User: How does an antibody grip a surface where aromatic and aliphatic side chains lie among charged ones, so that covering the greasy parts also strips water from polar groups? The target is a BRCT domain of bovine PAX-interacting protein 1.

Target: VPEEMFKEVKYYAVGDLDPQVIQLLKAGKAKEVSYNALASHIISEDGDNPEVGEAREVFDLPVVKPSWVILSVQCGALLPVNGFSP

Starting Fv: VH: EVQLVESGGGLVQPGRSLRLSCTASGFTFSVSHISWVRQAPGKGLEWVAEIRTKSKNYHTEYAESVKGRFTISRDDSKSIVYLQMNSLRTEDTALYYCTRFQAPKKRKKKNHPSREMVWGKGTTVTVSS VL: DIQMTQSPSSVSASVGDRVTITCRASQSVDNVLNWYQQKPGKAPKLLIYAAKNLQSGVPSRFSGSGSGTDFTLTISSLQPEDFASYFCQQLDSYPLTFGGGTKVEME

Structure prediction before any mutation:
């Protein structure tokens, strides 16, 4: 994992994330936040969850699938969030 | 309007139990983490407990001072959070607030109810012989 | 647990004074820190979130600074309605601890 590739990522997970995704986020220096309002990114497999709707509509936060984390690591750079919307 | 309304406070003897209720209205309760914060007379604020949403498997957290004695729970269908307080001690005497700690951010939509940080008015618990 | 040490515990000040209140965290809380105002008999009111951001409807005489472990709330010119108690709270990790409070009272 590129050092600090996720250093500006403050994420809020909706639902359970695969532990391997969590480990990649930590290795890239991402920080989990306690409240979605504090997040830079919402990570969710489920696009229909009410918390995803709140994040999009109320807080205008990007919502990405966990694959965004995996593929960003594989590419060695933070990928654009468009295309990973659940 | 956005509200949290606490109830169930009262005077109880040490060692007894009490259940507080927090009824929410005016916002989407099911996506909100809800906390209890207490304030002893003339003292500062103490965070007590929090219950998270269904997407977080209703995970709970407690202050060390209440762990094992207090239980937080929620009923999303009724928009209610409960605080079950067992084995009460005199140092549990306080005004108990129910809160939603979701700080608002600047957004396209102004004044959305889910953007407000919410505190109730509190309910008083007095533990005395 | 992260301890939040708030100082001073009280300050006597006059209208027009600059008031500075500090919070120190026992370990880094990044910028995940809120400031609240509380008047007697009332619930706390959010003033500053994420260390530096002014909550909507809060007068511009209030400002916050700091990150990591050292944080400051400043009231640039104290007004009569600012006599109250002030609390910091970190929201970085559970338990979400508050500072001990600072009572700002009229000299």
């Amino acid at each position: 994992v590129p050092e600090e590739m996720f250093k500006e990522v403050k994420y809020y997970a909706v639902g359970d994330l695969d532990p391997q995704v969590i480990q990649l986020l930590k290795a890239g220096k991402a920080k989990e936040v306690s409240y979605n309002a504090l997040a830079s990114h919402i990570i969710s497999e489920d696009g229909d969850n009410p918390e995803v709707g709140e994040a999009r509509e109320v807080f205008d936060l990007p919502v990405v699938k966990p694959s965004w984390v995996i593929l960003s690591v594989q590419c060695g750079a933070l990928l654009p969030v468009n295309g990973f919307s659940p | 309007e956005v509200q949290l309304v606490e109830s169930g406070g009262g005077l109880v003897q040490p060692g007894r139990s009490l259940r507080l209720s927090c009824t929410a209205s005016g916002f989407t309760f099911s996506v909100s983490h809800i906390s209890w914060v207490r304030q002893a007379p003339g003292k500062g604020l103490e965070w007590v407990a929090e219950i998270r949403t269904k997407s977080k498997n209703y995970h709970t957290e407690y202050a060390e001072s209440v762990k094992g004695r207090f239980t937080i729970s929620r009923d999303d269908s009724k928009s209610i959070v409960y605080l079950q307080m067992n084995s009460l001690r005199t140092e549990d005497t306080a005004l108990y607030y129910c809160t939603r700690f979701q700080a608002p951010k600047k957004r396209k939509k102004k004044n959305h109810p889910s953007r407000e940080m919410v505190w109730g008015k509190g309910t008083t618990v007095t533990v005395s012989s | 647990d992260i301890q939040m040490t708030q100082s001073p515990s009280s300050v006597s000040a006059s209208v027009g004074d600059r008031v500075t209140i500090t919070c120190r965290a026992s370990q880094s809380v990044d910028n995940v820190l809120n400031w609240y105002q509380q008047k007697p008999g009332k619930a706390p009111k959010l003033l500053i979130y994420a260390a530096k951001n002014l909550q909507s409807g809060v007068p511009s005489r209030f400002s916050g600074s700091g990150s990591g472990t050292d944080f400051t709330l400043t009231i640039s010119s104290l007004q009569p309605e600012d006599f109250a108690s002030y609390f910091c709270q970190q929201l970085d990790s559970y338990p979400l601890t508050f500072g001990g409070g600072t009572k700002v009272e009229m000299e």

Advisor: In general, by matching shape while giving buried polar groups new partners. All structures here, and all verdicts on binding, are computed rather than measured. HC and LC mark the antibody's heavy and light chains, each numbered sequentially; residues without a chain label are the target's. Each mutant is built on, and compared with, the best design so far, the reference.

User: Would a mutant with HC S55R and HC Q102Y beat the starting design?

Advisor: Probably not; it is predicted to fall short. HC S55 lies against V14 and hydrogen-bonds to E51 and the G15 backbone, while HC Q102 bonds to N36 and rests on F59. Larger side chains may fit poorly, but the mutant cannot be placed reliably enough to tell.

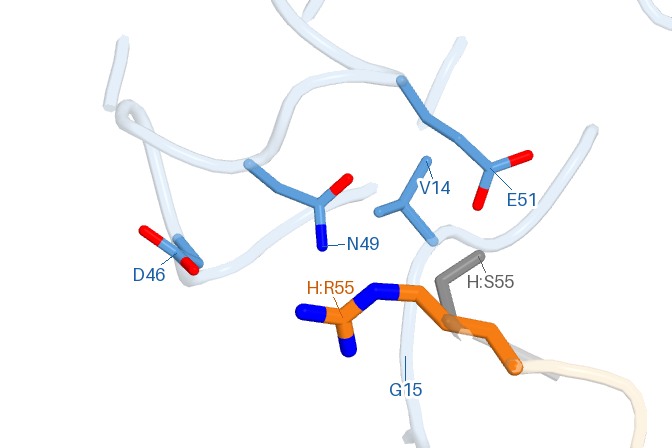
HC S55R near V14, G15, D46, N49 and E51, with the old side chain gray, the new one orange and target residues blue. Each close-up shows one of several predicted models, with close polar atoms joined by dashes; some don't hold up in repeat predictions, and the text doesn't count them.

User: Does binding survive HC F101L and HC A103P intact?

Advisor: Yes, and predicted binding improves greatly, making this the reference. HC A103 only grazes A37 and F59, whereas proline sits against Y35 and L38. Leucine at HC 101 largely gives up the phenylalanine's contact with Y35. Proline plausibly covers that hydrophobic patch while stiffening CDR-H3, though neither substitution is tested alone.

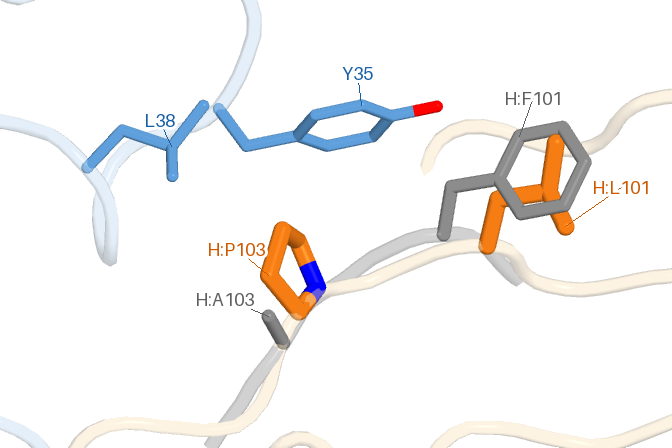
HC A103P and HC F101L beside Y35 and L38.

User: Would you keep or drop LC D92Y?

Advisor: Drop it; modelled binding suffers. This CDR-L3 aspartate forms a salt bridge with K31, and tyrosine merely leans on the lysine. The charge pair appears to be worth more than the packing.

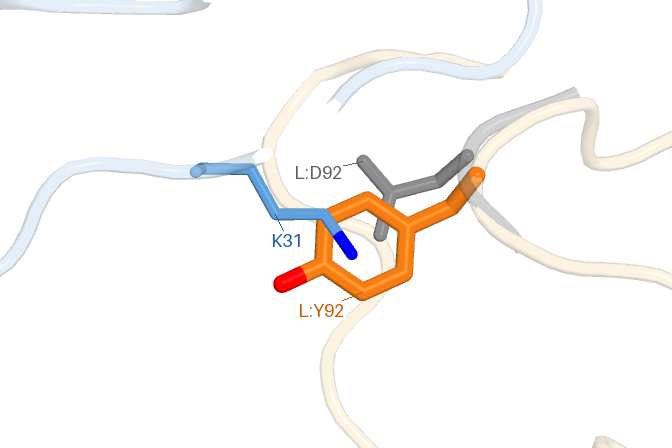
LC D92Y beside K31.

User: Would HC H33L with HC T53K make the binder better?

Advisor: Probably not; it looks far worse. HC H33 hydrogen-bonds to Y12 and touches Y35, and HC T53 hydrogen-bonds to E51. Leucine cannot make histidine's bond, and lysine may be too long despite complementing E51 in charge. With no trustworthy model of this complex, that remains conjecture.

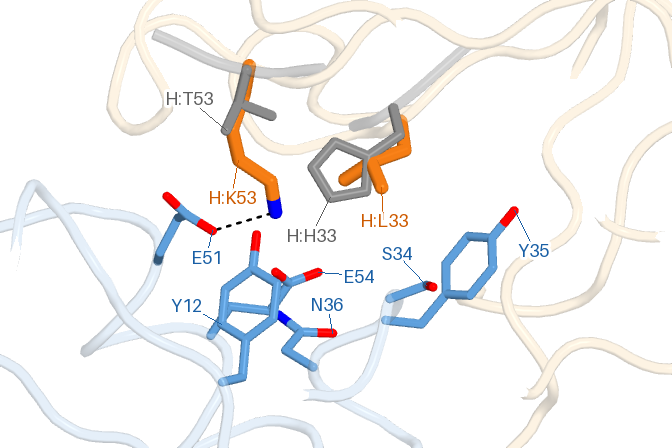
HC T53K and HC H33L with Y12, S34, Y35, N36, E51 and E54.

User: True or false: HC P103V plus LC D30G would boost affinity.

Advisor: False; predicted affinity drops sharply. Valine retains L38 but misses Y35, and glycine removes the salt bridge from CDR-L1 to K10. The bond between HC Q102 and N36 also disappears. Either substitution could be responsible.

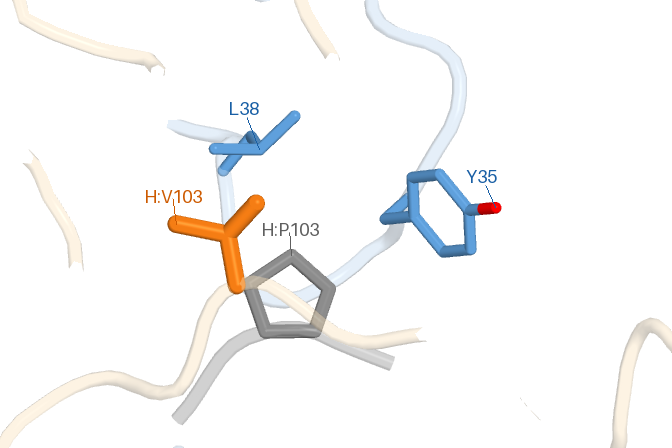
HC P103V beside Y35 and L38.

User: HC P103F with HC R115V: keep or toss?

Advisor: Either. Computed binding is about the same, so the reference stays. Phenylalanine reaches both Y35 and L38, as proline does, and valine keeps the arginine's contact with F59 but not V58. Preserved hydrophobic coverage may be enough here, even though HC Q102 again lets go of N36.

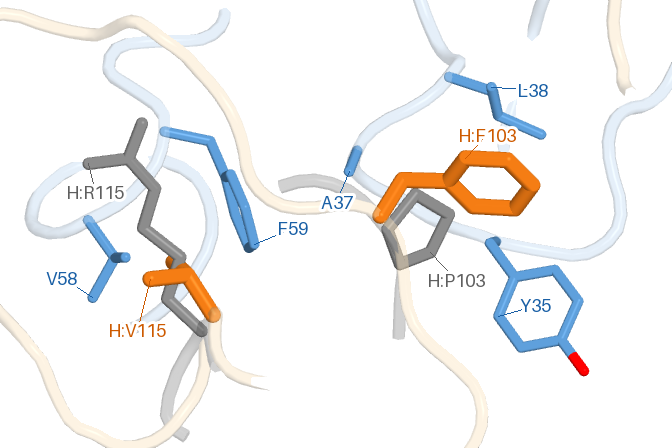
HC P103F and HC R115V with Y35, A37, L38, V58 and F59.

User: If built, would HC T53S with HC Q102I outdo the reference?

Advisor: Probably not; it is expected to fall far short. Serine keeps a hydroxyl yet loses threonine's hydrogen bond and packing with E51, perhaps because the methyl helps orient it. Isoleucine gives up N36 and F59 and only brushes Y35. Contacts gained elsewhere apparently cannot compensate.

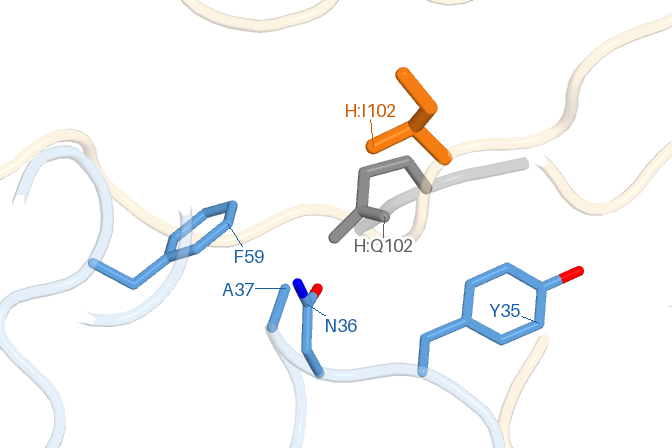
HC Q102I with Y35, N36, A37 and F59.

User: Does binding hold up under LC Y94F?

Advisor: Yes, it is predicted to improve, and this becomes the reference. Removing the hydroxyl loosens this CDR-L3 residue's contact with S34, while HC R52 gains a hydrogen bond to the S34 backbone and HC E50 settles against Y35. The benefit may be indirect, with neighbours fitting more closely.

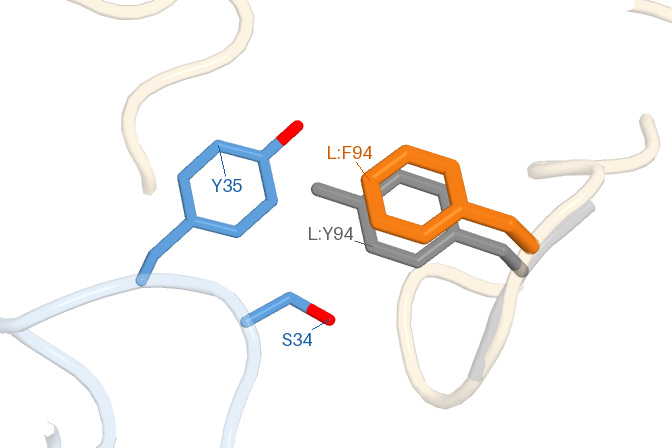
LC Y94F beside S34 and Y35.

User: Should HC R107K be kept or dropped?

Advisor: Either way; predicted binding hardly shifts, and the reference keeps arginine. Its salt bridge with D60 vanishes, and lysine finds no lasting partner. That pair seems to contribute little, as is common when charges remain exposed to water.

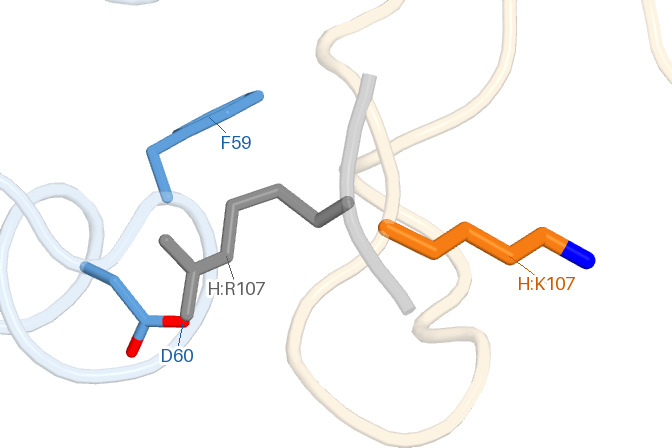
HC R107K near F59 and D60.

User: Would HC P103L with LC L96I be an improvement?

Advisor: Probably not; it looks unchanged, so neither is carried forward. Leucine at HC 103 still spans Y35 and L38, supporting the idea that covering both matters. Isoleucine at LC 96 draws back from Y35, with no evident net cost.

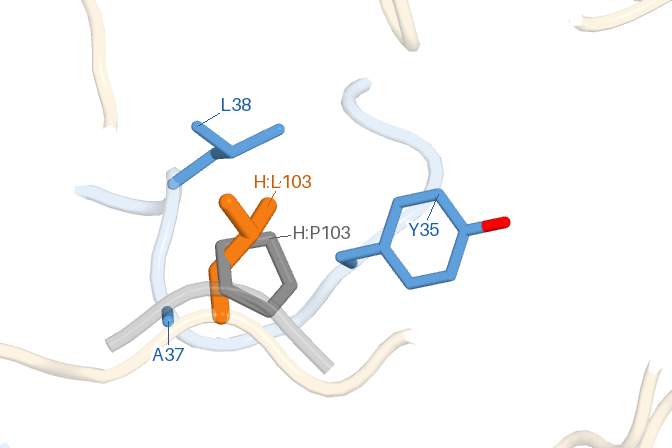
HC P103L with Y35, A37 and L38.

User: True or false: HC H112V with LC L96I would raise affinity.

Advisor: False; computed affinity falls steeply. Valine loses histidine's contact with V58, and although isoleucine touches Y35 and adds a backbone hydrogen bond, the antibody shifts on the target, breaking bonds to G15, D16 and N36. Since the previous mutant tolerates LC L96I, suspicion falls on HC H112V, though it is not isolated.

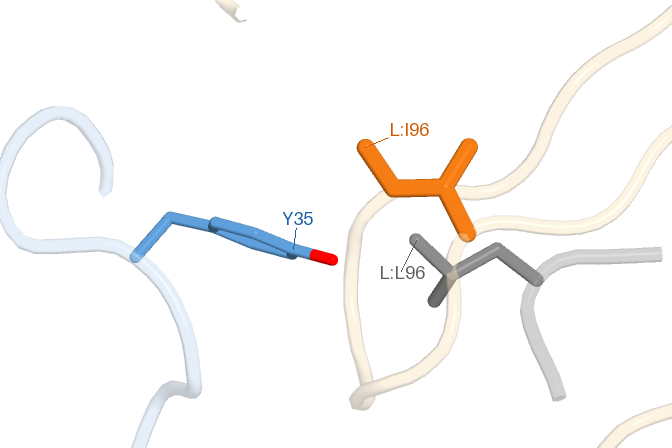
LC L96I beside Y35.

User: HC S55T with LC N31Q: keep or toss?

Advisor: Toss; modelled binding worsens. Threonine preserves serine's contacts and adds N49, while glutamine loses only a faint touch on K10. Elsewhere, HC R115 trades its bond to the V58 backbone for a salt bridge with E54, and HC Q102 leaves F59. These mixed changes do not clearly explain the decline.

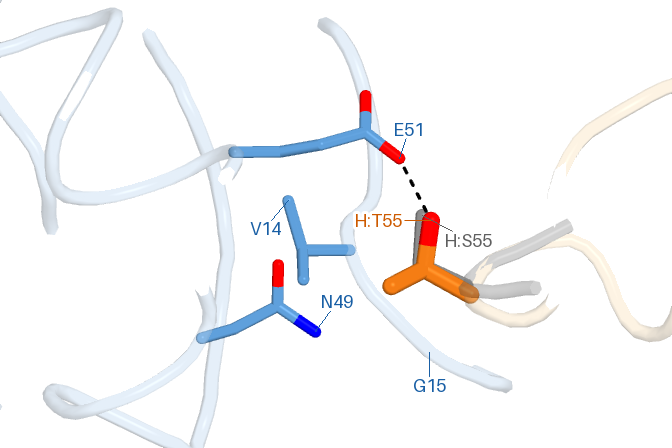
HC S55T with V14, G15, N49 and E51.

User: Would an HC Q102P mutant beat the reference?

Advisor: Probably not; the prediction is far worse. Proline touches Y35 but forfeits the hydrogen bond to N36 and the contact with F59. This lone substitution suggests that glutamine suits the spot, offering both a polar tip and a stem for packing. Proline may also distort CDR-H3.

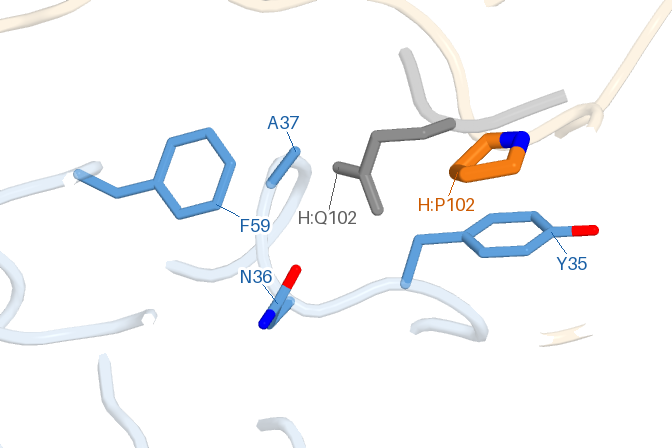
HC Q102P with Y35, N36, A37 and F59.

User: Does binding survive HC R115F?

Advisor: Yes, essentially intact in the prediction, and the reference stands. Phenylalanine loses arginine's hydrogen bond to the V58 backbone but still lies against V58 and F59. As with valine earlier, nonpolar contact seems sufficient here.

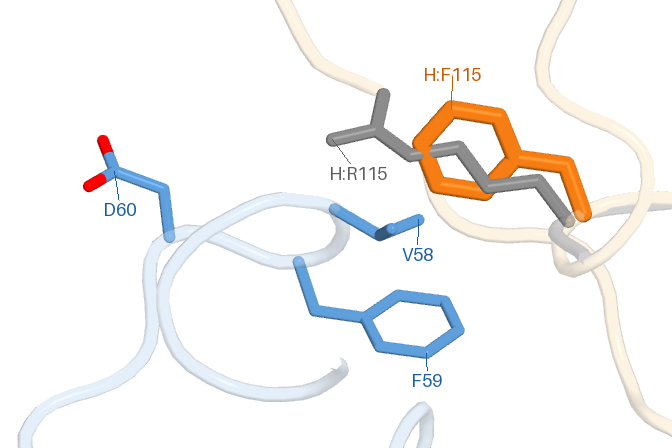
HC R115F near V58, F59 and D60.

User: Would you keep or drop HC V31T with HC S114N?

Advisor: Keep it; predicted binding improves, and it becomes the reference. In CDR-H1, threonine is nearly valine's shape and stays against P50 and E51, but it hydrogen-bonds to E54 where valine only touches it. Asparagine retains serine's bond to E54 and loses contact with V58. Another donor for that carboxylate may explain the gain, though the two substitutions cannot be separated.

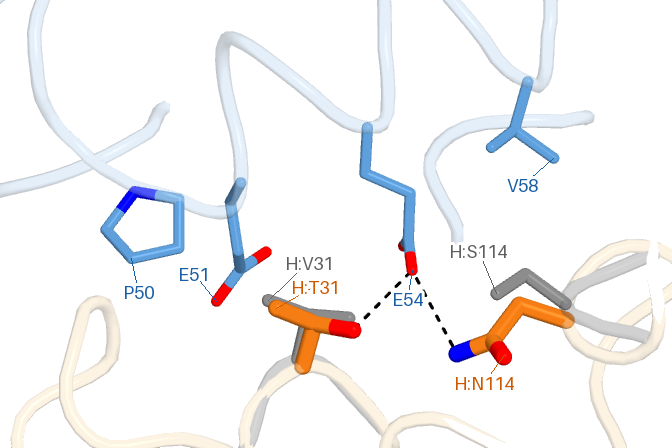
HC V31T and HC S114N with P50, E51, E54 and V58.

User: Would HC L101D with HC P103S make the binder better?

Advisor: Probably not; it looks much worse. Serine abandons Y35 and L38 and scarcely reaches A37. Aspartate makes more contact with Y35 than leucine does, but putting a charge against that ring probably carries a desolvation cost. Hydrogen bonds to N36 and the V58 backbone go too.

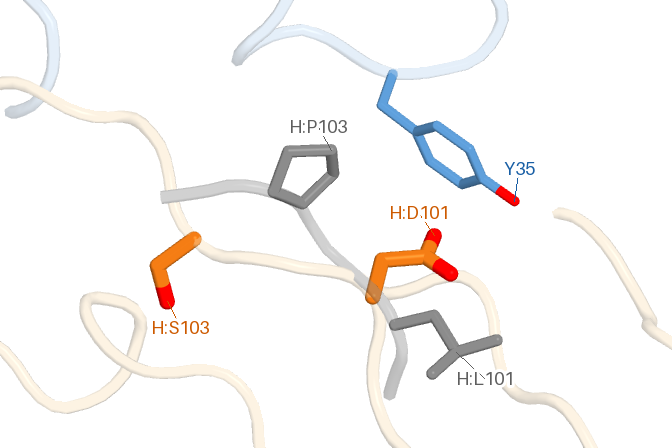
HC P103S and HC L101D beside Y35, with the old binder laid onto the new pose.

User: Which design ranks highest overall?

Advisor: The one carrying HC V31T, HC F101L, HC A103P, HC S114N and LC Y94F. It is predicted to bind far better than the start, with a confidently modelled interface.

Its sequence: VH: EVQLVESGGGLVQPGRSLRLSCTASGFTFSTSHISWVRQAPGKGLEWVAEIRTKSKNYHTEYAESVKGRFTISRDDSKSIVYLQMNSLRTEDTALYYCTRLQPPKKRKKKNHPNREMVWGKGTTVTVSS VL: DIQMTQSPSSVSASVGDRVTITCRASQSVDNVLNWYQQKPGKAPKLLIYAAKNLQSGVPSRFSGSGSGTDFTLTISSLQPEDFASYFCQQLDSFPLTFGGGTKVEME

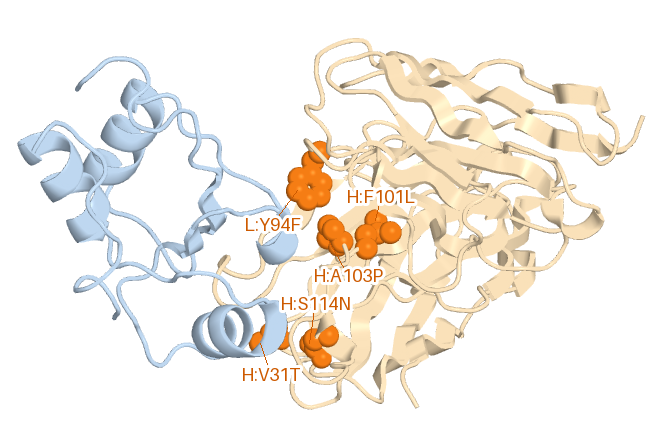
The whole final complex, target pale blue and binder pale orange, with side chains that differ from the start as orange spheres.

User: So what does this target want from a binder?

Advisor: The predictions favor hydrophobic cover over Y35 and L38, supported by well-fitted polar partners. At HC 103, that means a nonpolar side chain reaching both residues: proline, with leucine and phenylalanine tolerated in the combinations tried. They also favor glutamine at HC 102 for N36 and F59, aspartate at LC 92 for K31, and phenylalanine over tyrosine at LC 94.

Less directly, the paired substitutions support histidine at HC 33 for Y12 and at HC 112 for V58, threonine at HC 53 and serine at HC 55 for E51, and compact hydrogen-bond donors at HC 31 and HC 114 for E54. HC 107 and HC 115 look more forgiving.

The predictions argue against proline at HC 102, trading the K31 salt bridge for aromatic packing, enlarging the small CDR-H2 residues facing E51, and making HC 101 and HC 103 charged or polar beside Y35.